Scientist: The target is a hemerythrin-like domain-containing protein from Betaproteobacteria.

Target sequence: MRPLRPGRAPVPSPKPLETTMNRIAEFNAEANAVTDREHEEQLRLLQALSDAVERQAAASEVASMLEALISYSEAHFMSEELLMRMKSYDDYEDHQDDHVNMLTSMQFMAVAHEAGHTALIPGKVHDVLNFITLHIATRDKRLADYLRLGN

Starting minibinder: MSKFLNRKELLDKIFEVIKKNQKSPPLTEEQIVSLMIVAVVVIRPEGFPDITLEEYKDKVIKRAPKGIDEKIIEEIAEVVYDLVQENKKKSQ

Backbone model:
Amino acid sequence: MRPLRPGRAPVPSPKPLETTMNRIAEFNAEANAVTDREHEEQLRLLQALSDAVERQAAASEVASMLEALISYSEAHFMSEELLMRMKSYDDYEDHQDDHVNMLTSMQFMAVAHEAGHTALIPGKVHDVLNFITLHIATRDKRLADYLRLGN
Amino acid sequence: MSKFLNRKELLDKIFEVIKKNQKSPPLTEEQIVSLMIVAVVVIRPEGFPDITLEEYKDKVIKRAPKGIDEKIIEEIAEVVYDLVQENKKKSQ
């Protein structure tokens, strides 16, 4: 049984300024449909973690959410890196560096929780969410363009 | 990821398995992503203490995405299992 659900881009809006942004969103969704689903799950786990900390969820619940986030993120990043190597992607190392930075931030949250500094997690989630958003718009877009051009 | 798995080492070895078997129709992006989730997240050797290689391979095959040559799935499972066992010895 497949537990994952397809991630699809929202239906494009017909506004004039948004027409260019809609085309970019549609292209990224088509070229990275599987990867987009994995990013959506990462974003959901990060937001859920922040929400749980703000609601003062039990420490064991927060620890479980951190474990899930880190495990999922490692699998997702490794799968992208395998794809990039299979395609001989020329920007592989810079893309991988972003993955290392994100994992380091997630490990920071796990260490902070173990040390009793769980209140630091929502701010760090905000930083990671911003980083992932930029990563999708830049690194992942570059990869999508590379794959579309027959690579 | 298992404390007995090094990310770079695992990535290198899995890539070699995929590369070795790529002359058939190449794996799709969806197949690669789903297989990595199964092999790295869902079915970890530490989750099944005392599991044999054959039992581990069977669990991975049953959970693997459809359409992948079973030989490829088995080789990836062997890589994961062997790395964990080898690194356990080094830690002891």

Colleague: Every structure and binding outcome here is a computed prediction, not a measurement.

Scientist: Is Leu11→Trp + Phe15→Trp in the binder's first helix a gain or a loss for binding?

Colleague: A large predicted loss. In the starting design, our template, Leu11 rests against the target's Met78, Glu81, Leu82 and Arg85, and Phe15 against Arg85 and Met86. The mutant has no reliable pose. The tryptophans may be too bulky, though their effects can't be separated.

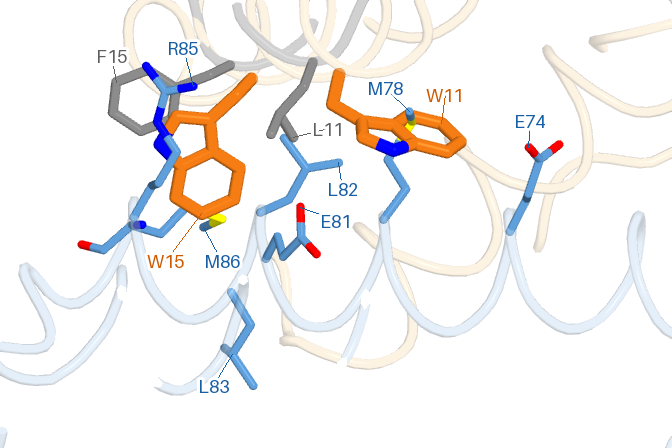
Leu11→Trp + Phe15→Trp overlaid on the template's pose, with old side chains gray, new ones orange and target residues, including Leu82 and Arg85, blue. In every panel, a dashed line is a polar contact in that particular model; the text follows the consensus of the predictions, so the two can differ.

Scientist: Does Ile14→Tyr bind more tightly than the template?

Colleague: No, it is predicted to bind far less tightly. Ile14, also in the first helix, makes a hydrophobic contact with the target's Leu82. With tyrosine the binder finds no convincing placement, perhaps because a long ring with a polar tip fits that spot poorly.

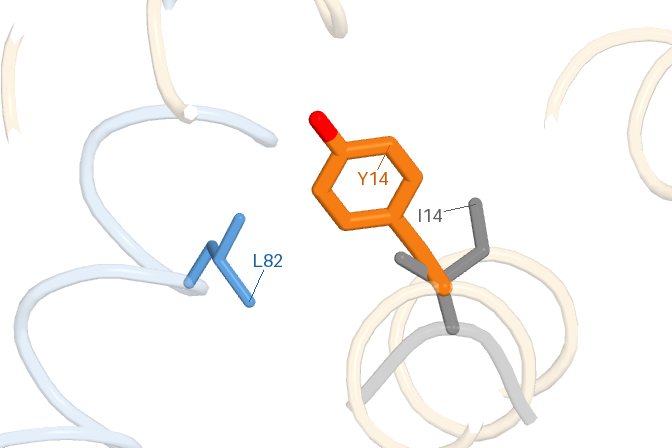
Ile14→Tyr beside the target's Leu82.

Scientist: Would Leu11→Lys + Val40→Ile + Val41→Ile compromise the binder's hold?

Colleague: Yes, severely, by the prediction. Val40 and Val41, in the second helix, touch the target's Ala75 and Ser71, while lysine replaces the leucine lying against its Met78 and Leu82. No dependable pose emerges. Burying a charge near the target's Arg85 could be costly, but the isoleucines may share the blame.

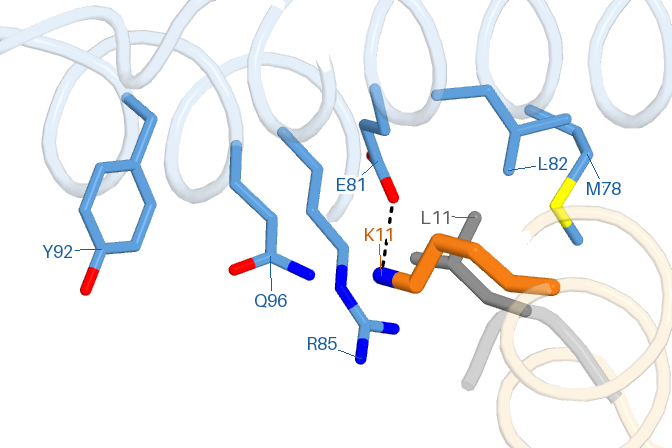
Leu11→Lys among the target's Met78, Glu81, Leu82 and Arg85.

Scientist: Does Val40→Leu help or hurt?

Colleague: It is predicted to help, and becomes the template. Leucine keeps valine's contact with the target's Ala75. Elsewhere, the binder's Ile37 picks up the target's Glu38 and Ala75, and Phe15 reaches Leu82, although Val41 leaves Ser71. The benefit may come from a small reseating of the helices.

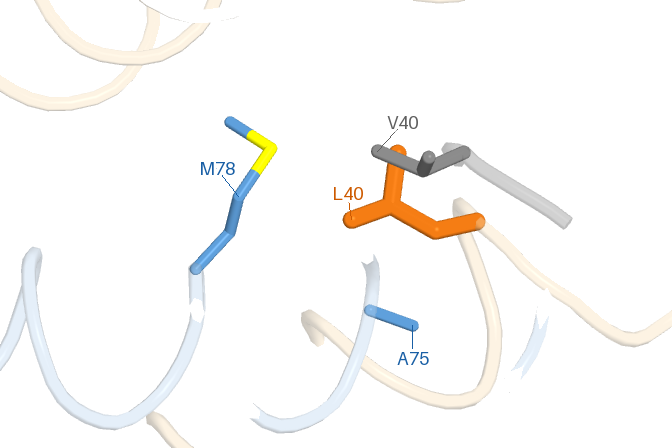
Val40→Leu near the target's Ala75 and Met78.

Scientist: Would you call Ile37→Phe a gain or a loss?

Colleague: Seemingly a loss, as modelled. The ring, on the second helix, retains isoleucine's contacts with the target's Glu38, Ala75 and His76 and adds Tyr72. The binder's Glu29 also forms a salt bridge with the target's Lys87. However, Leu11 and Phe15 both lose the target's Arg85, and Phe15 loses Leu82. In this template, fitting the ring may come at the first helix's expense.

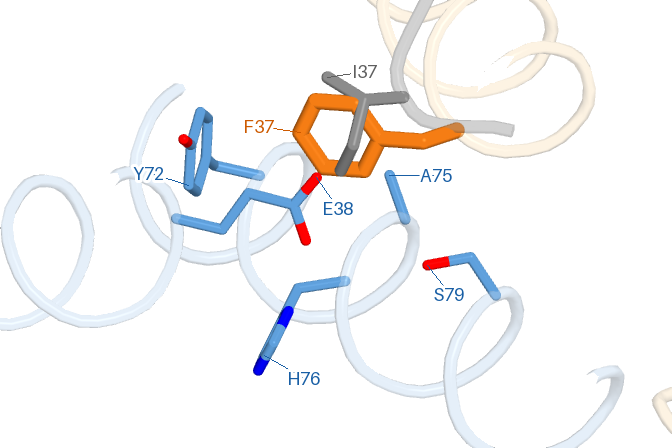
Ile37→Phe with the target's Glu38, Tyr72, Ala75 and His76.

Scientist: Does Leu11→Tyr bind more tightly than the template?

Colleague: No, far less tightly in the prediction. Leucine nestles against the target's Glu81, Leu82 and Arg85, whereas tyrosine leaves the pose unresolved. This swap stands alone, so position 11 itself is sensitive. Along with the tryptophan and lysine mutants, it suggests a need for a nonpolar side chain of moderate size.

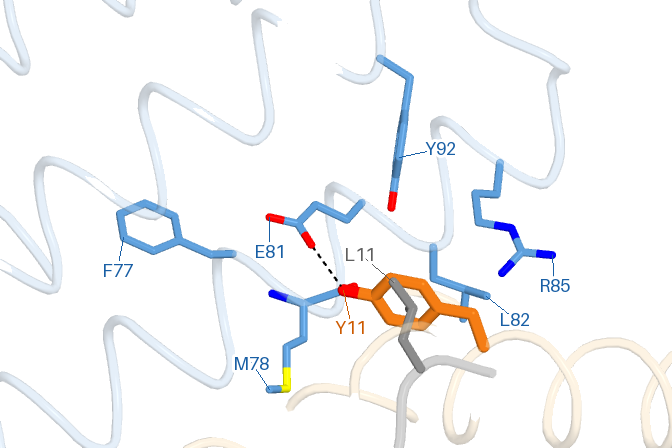
Leu11→Tyr near the target's Met78, Glu81, Leu82 and Arg85.

Scientist: Would Arg7→Asn + Met36→Leu + Leu40→Tyr weaken the hold?

Colleague: Yes, it is expected to weaken greatly. In the first helix, Arg7 lies on the target's Met78 and forms a salt bridge with Glu81, which short, neutral asparagine cannot do. In the second, Met36 spans the target's Met78, Ser79 and Leu82, and Leu40 covers Ala75. With all of them changed, no trustworthy pose appears, and no single swap can be blamed.

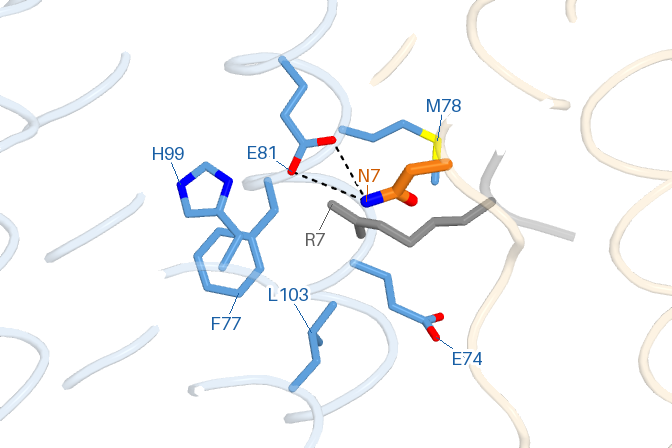
Arg7→Asn near the target's Met78 and Glu81.

Scientist: Does Phe15→Leu + Val33→Ile help or hurt?

Colleague: The prediction is that it hurts. Leu15 touches the same target residues as phenylalanine: Leu82, Arg85 and Met86. In the second helix, Ile33 keeps the target's Ser79 but trades Val34 for Glu38. Meanwhile the binder's Leu11 slips off the target's Glu81 and Arg85, so either swap may be loosening the first helix.

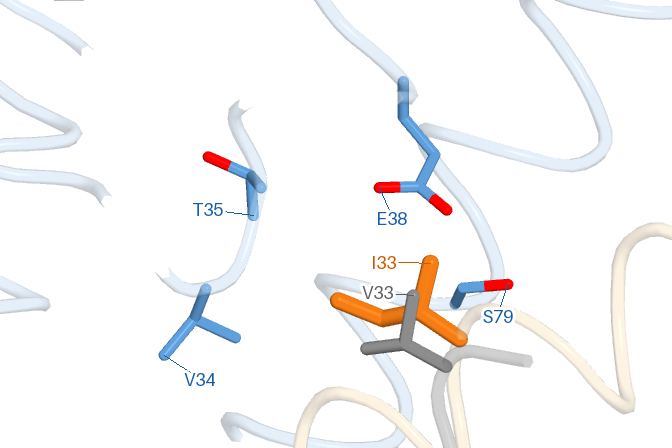
Val33→Ile near the target's Val34, Glu38 and Ser79.

Scientist: And Phe15→Ser, gain or loss?

Colleague: A predicted loss. Serine only grazes the target's Leu82, Arg85 and Met86, which the ring covers, so lost hydrophobic packing is the likely cause. The binder's Lys8 also ends up near the target's Arg85, positive against positive. Glu29 gains a salt bridge to the target's Lys87, apparently not enough to compensate.

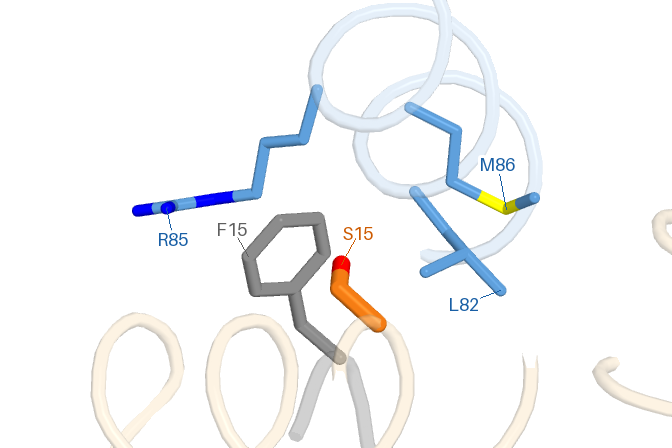
Phe15→Ser facing the target's Leu82, Arg85 and Met86.

Scientist: Does Lys8→Glu + Val42→Leu bind more tightly than the template?

Colleague: Yes, it is computed to bind more tightly, and both swaps join Leu40 in the template. Lys8, in the first helix, has no lasting target contact, but glutamate forms a salt bridge with the target's Arg85 and a hydrogen bond with Gln96. Position 42 makes no stable contact either way. Leu11 loses the target's Glu81, and Phe15 loses Leu82 and Arg85. The new charge pairing is a plausible explanation, though it isn't tested alone.

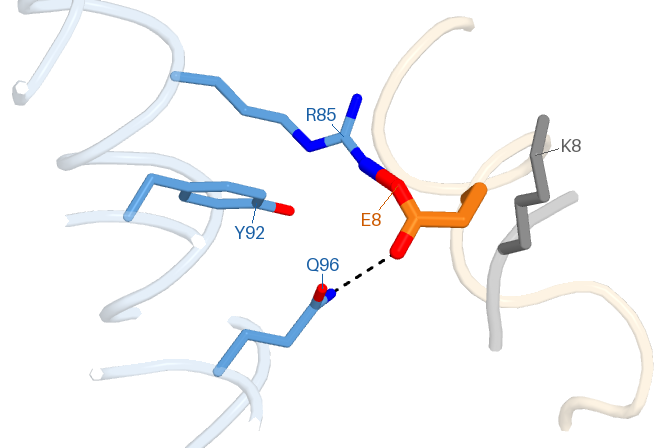
Lys8→Glu with the target's Arg85, Tyr92 and Gln96.

Scientist: Would Val33→Glu + Ile37→Phe compromise the hold?

Colleague: Yes, the model expects so, and the template stays. Val33 touches the target's Val34, Ser79 and Leu83. Glutamate keeps Ser79 and hydrogen bonds to Asn32 and Thr35, but sits close to the target's acidic Glu38 and Glu80. Phe37 again adds the target's Tyr72, plus a backbone hydrogen bond with Ser79. Charge repulsion may outweigh those gains.

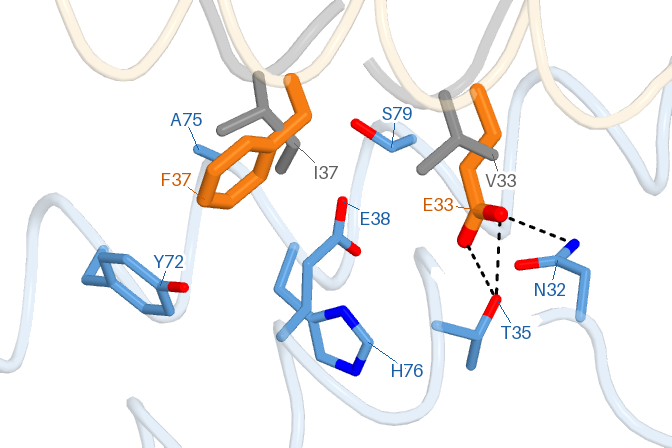
Val33→Glu + Ile37→Phe with the target's Asn32, Thr35, Glu38 and Tyr72.

Scientist: Does Phe15→Tyr + Val33→Glu help or hurt?

Colleague: It hurts badly in the prediction. Tyr15 touches the target's Met86, just as phenylalanine does. Glu33 keeps Ser79 but gives up Val34 and Leu83, this time without forming hydrogen bonds, and the binder's Ile37 loses the target's Glu38. An unpartnered charge may be costly, but the contacts don't fully explain so large a drop.

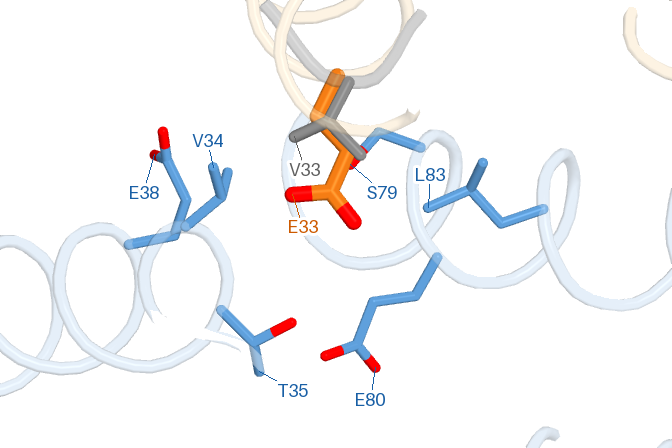
Val33→Glu near the target's Val34, Ser79, Glu80 and Leu83.

Scientist: Is Val33→Glu + Ile37→Phe + Leu40→Val a gain or a loss?

Colleague: Seemingly a gain, as computed, and this becomes the template. Glu33 hydrogen bonds to the target's Asn32 and Thr35 and retains Leu83, while Phe37 adds Tyr72. Val40 keeps leucine's contacts with Ala75 and Met78 and adds Glu74. The binder's Leu11 and Phe15 recover the target's Glu81 and Arg85, respectively.

Scientist: How does that square with the earlier mutants?

Colleague: The same swaps at 33 and 37 fare worse with Leu40, so valine makes the difference here, even though leucine is preferred beside Val33 and Ile37. Perhaps the smaller residue lets the helix settle with the ring in place. Glu33 also no longer crowds the target's Glu38 and Glu80.

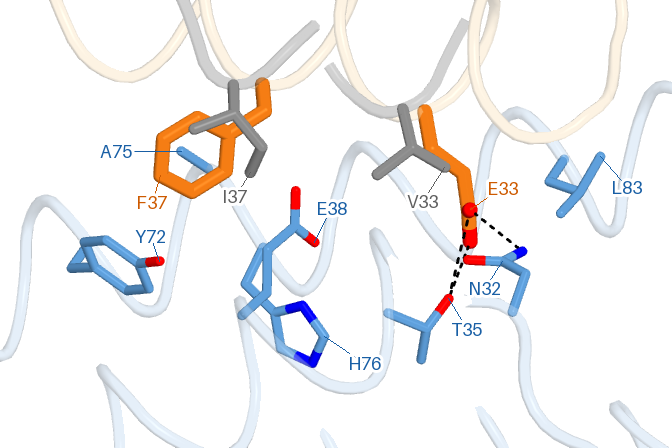
Val33→Glu + Ile37→Phe with the target's Asn32, Thr35, Tyr72, His76 and Leu83.

Scientist: Does Ile18→Arg bind more tightly than the template?

Colleague: No, predicted binding is far weaker. Ile18, in the first helix, leans on the target's Met86, and the arginine mutant has no credible pose. A long, charged side chain is probably a poor partner for that greasy methionine.

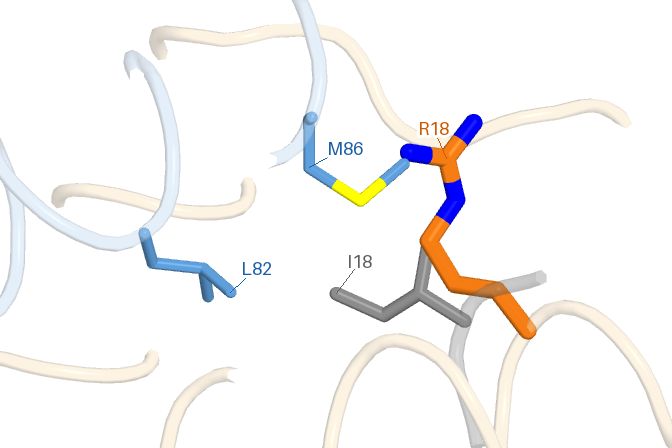
Ile18→Arg overlaid on the template's pose, near the target's Leu82 and Met86.

Scientist: Would Ile14→Met + Phe15→Ile + Val40→Tyr loosen the hold?

Colleague: Yes, considerably, according to the model. Met14 still meets the target's Leu82, and Ile15 adds Leu82 to Arg85 and Met86. Tyr40 keeps valine's partners and hydrogen bonds to the target's Glu74. Yet the binder's loop residues Leu5 and Pro45 come away from the target's Met78 and Glu67. Tyrosine might prop the interface open, but the contacts don't single out a cause.

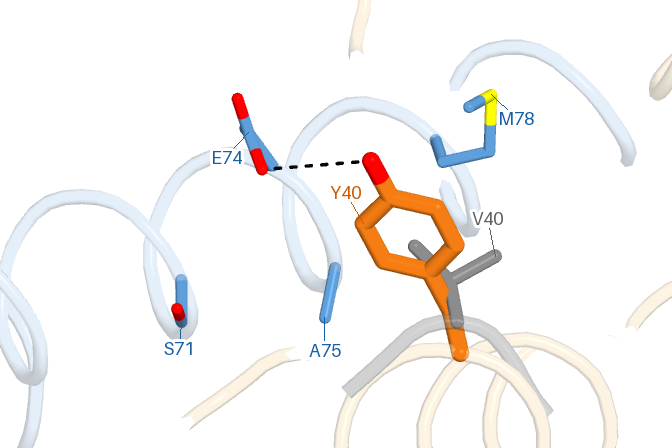
Val40→Tyr against the target's Glu74, Ala75 and Met78.

Scientist: Does Phe15→Met + Phe37→Tyr help or hurt?

Colleague: It is expected to hurt a great deal. Met15 keeps the target's Arg85 and Met86 and adds Leu82, but Tyr37 holds only Tyr72 and Ala75, losing Glu38 and His76. The binder's Glu30 lets go of the target's Asn32 and the backbone of Ala33, and Glu8 approaches the like-charged Glu81. The extra hydroxyl may displace the ring, although methionine could contribute too.

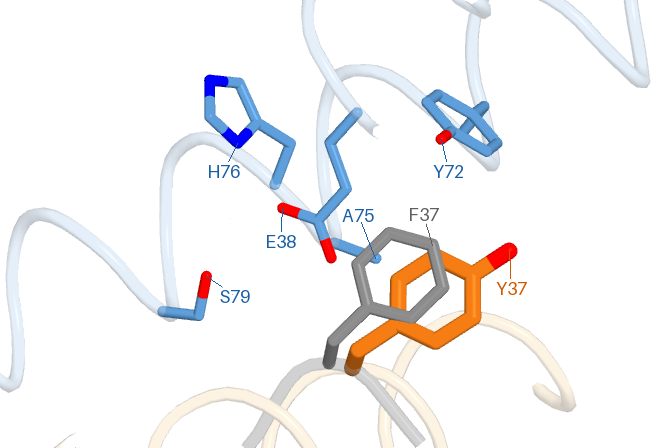
Phe37→Tyr near the target's Glu38, Tyr72, Ala75 and His76.

Scientist: Is Glu33→Gln a gain or a loss?

Colleague: Seemingly neither; the prediction is a wash, so Glu33 stays. Glutamine preserves the hydrogen bonds to the target's Asn32 and Thr35 and the contact with Leu83. It adds Ser79, while the binder's Leu5 loses the target's Met78. That suggests hydrogen bonding matters more here than charge.

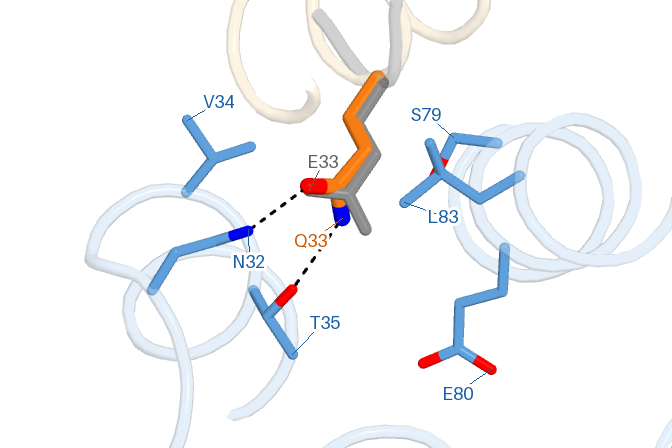
Glu33→Gln with the target's Asn32, Thr35, Ser79 and Leu83.

Scientist: Which design comes out best overall?

Colleague: The one carrying Lys8→Glu + Val33→Glu + Ile37→Phe + Val42→Leu, with position 40 back at valine. It is predicted to bind far better than the start, with a confidently modelled interface.

Final sequence: MSKFLNREELLDKIFEVIKKNQKSPPLTEEQIESLMFVAVVLIRPEGFPDITLEEYKDKVIKRAPKGIDEKIIEEIAEVVYDLVQENKKKSQ

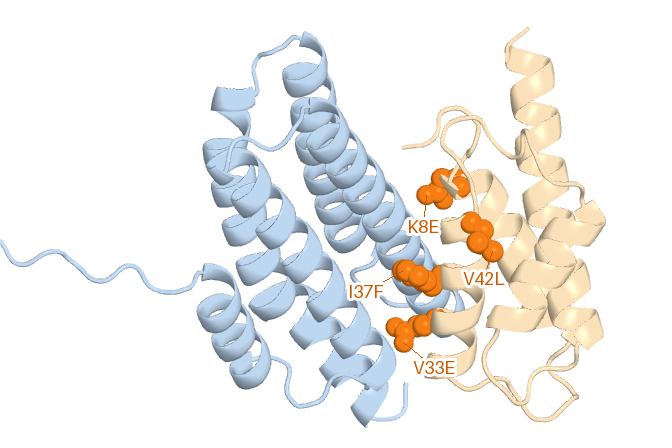
The final complex, with the target pale blue, the binder pale orange and side chains that differ from the start as orange spheres.

Scientist: So what does this target want from a binder?

Colleague: The predictions favor hydrophobic cover for the target's Met78, Leu82 and Met86, supplied by the binder's Leu10, Leu11, Ile14, Phe15, Ile18, Ile32 and Met36. Around that core, they favor complementary charges: the binder's Arg7 against Glu81, Glu8 and Asp12 against Arg85, Glu29 against Lys87, and Arg44 against Glu67. On the binder's second helix, they favor glutamate or glutamine at 33, hydrogen bonding to the target's Asn32 and Thr35, and phenylalanine at 37 against its Tyr72 and His76, provided 40 is a compact valine.

They disfavor tyrosine at 11 or 14, arginine at 18 and serine at 15. Tyrosine at 15, 37 or 40 also appears only in poorly predicted mutants, though always alongside other swaps. Positions 33, 37 and 40 are best chosen together, since an added contact on one helix can cost the other its fit.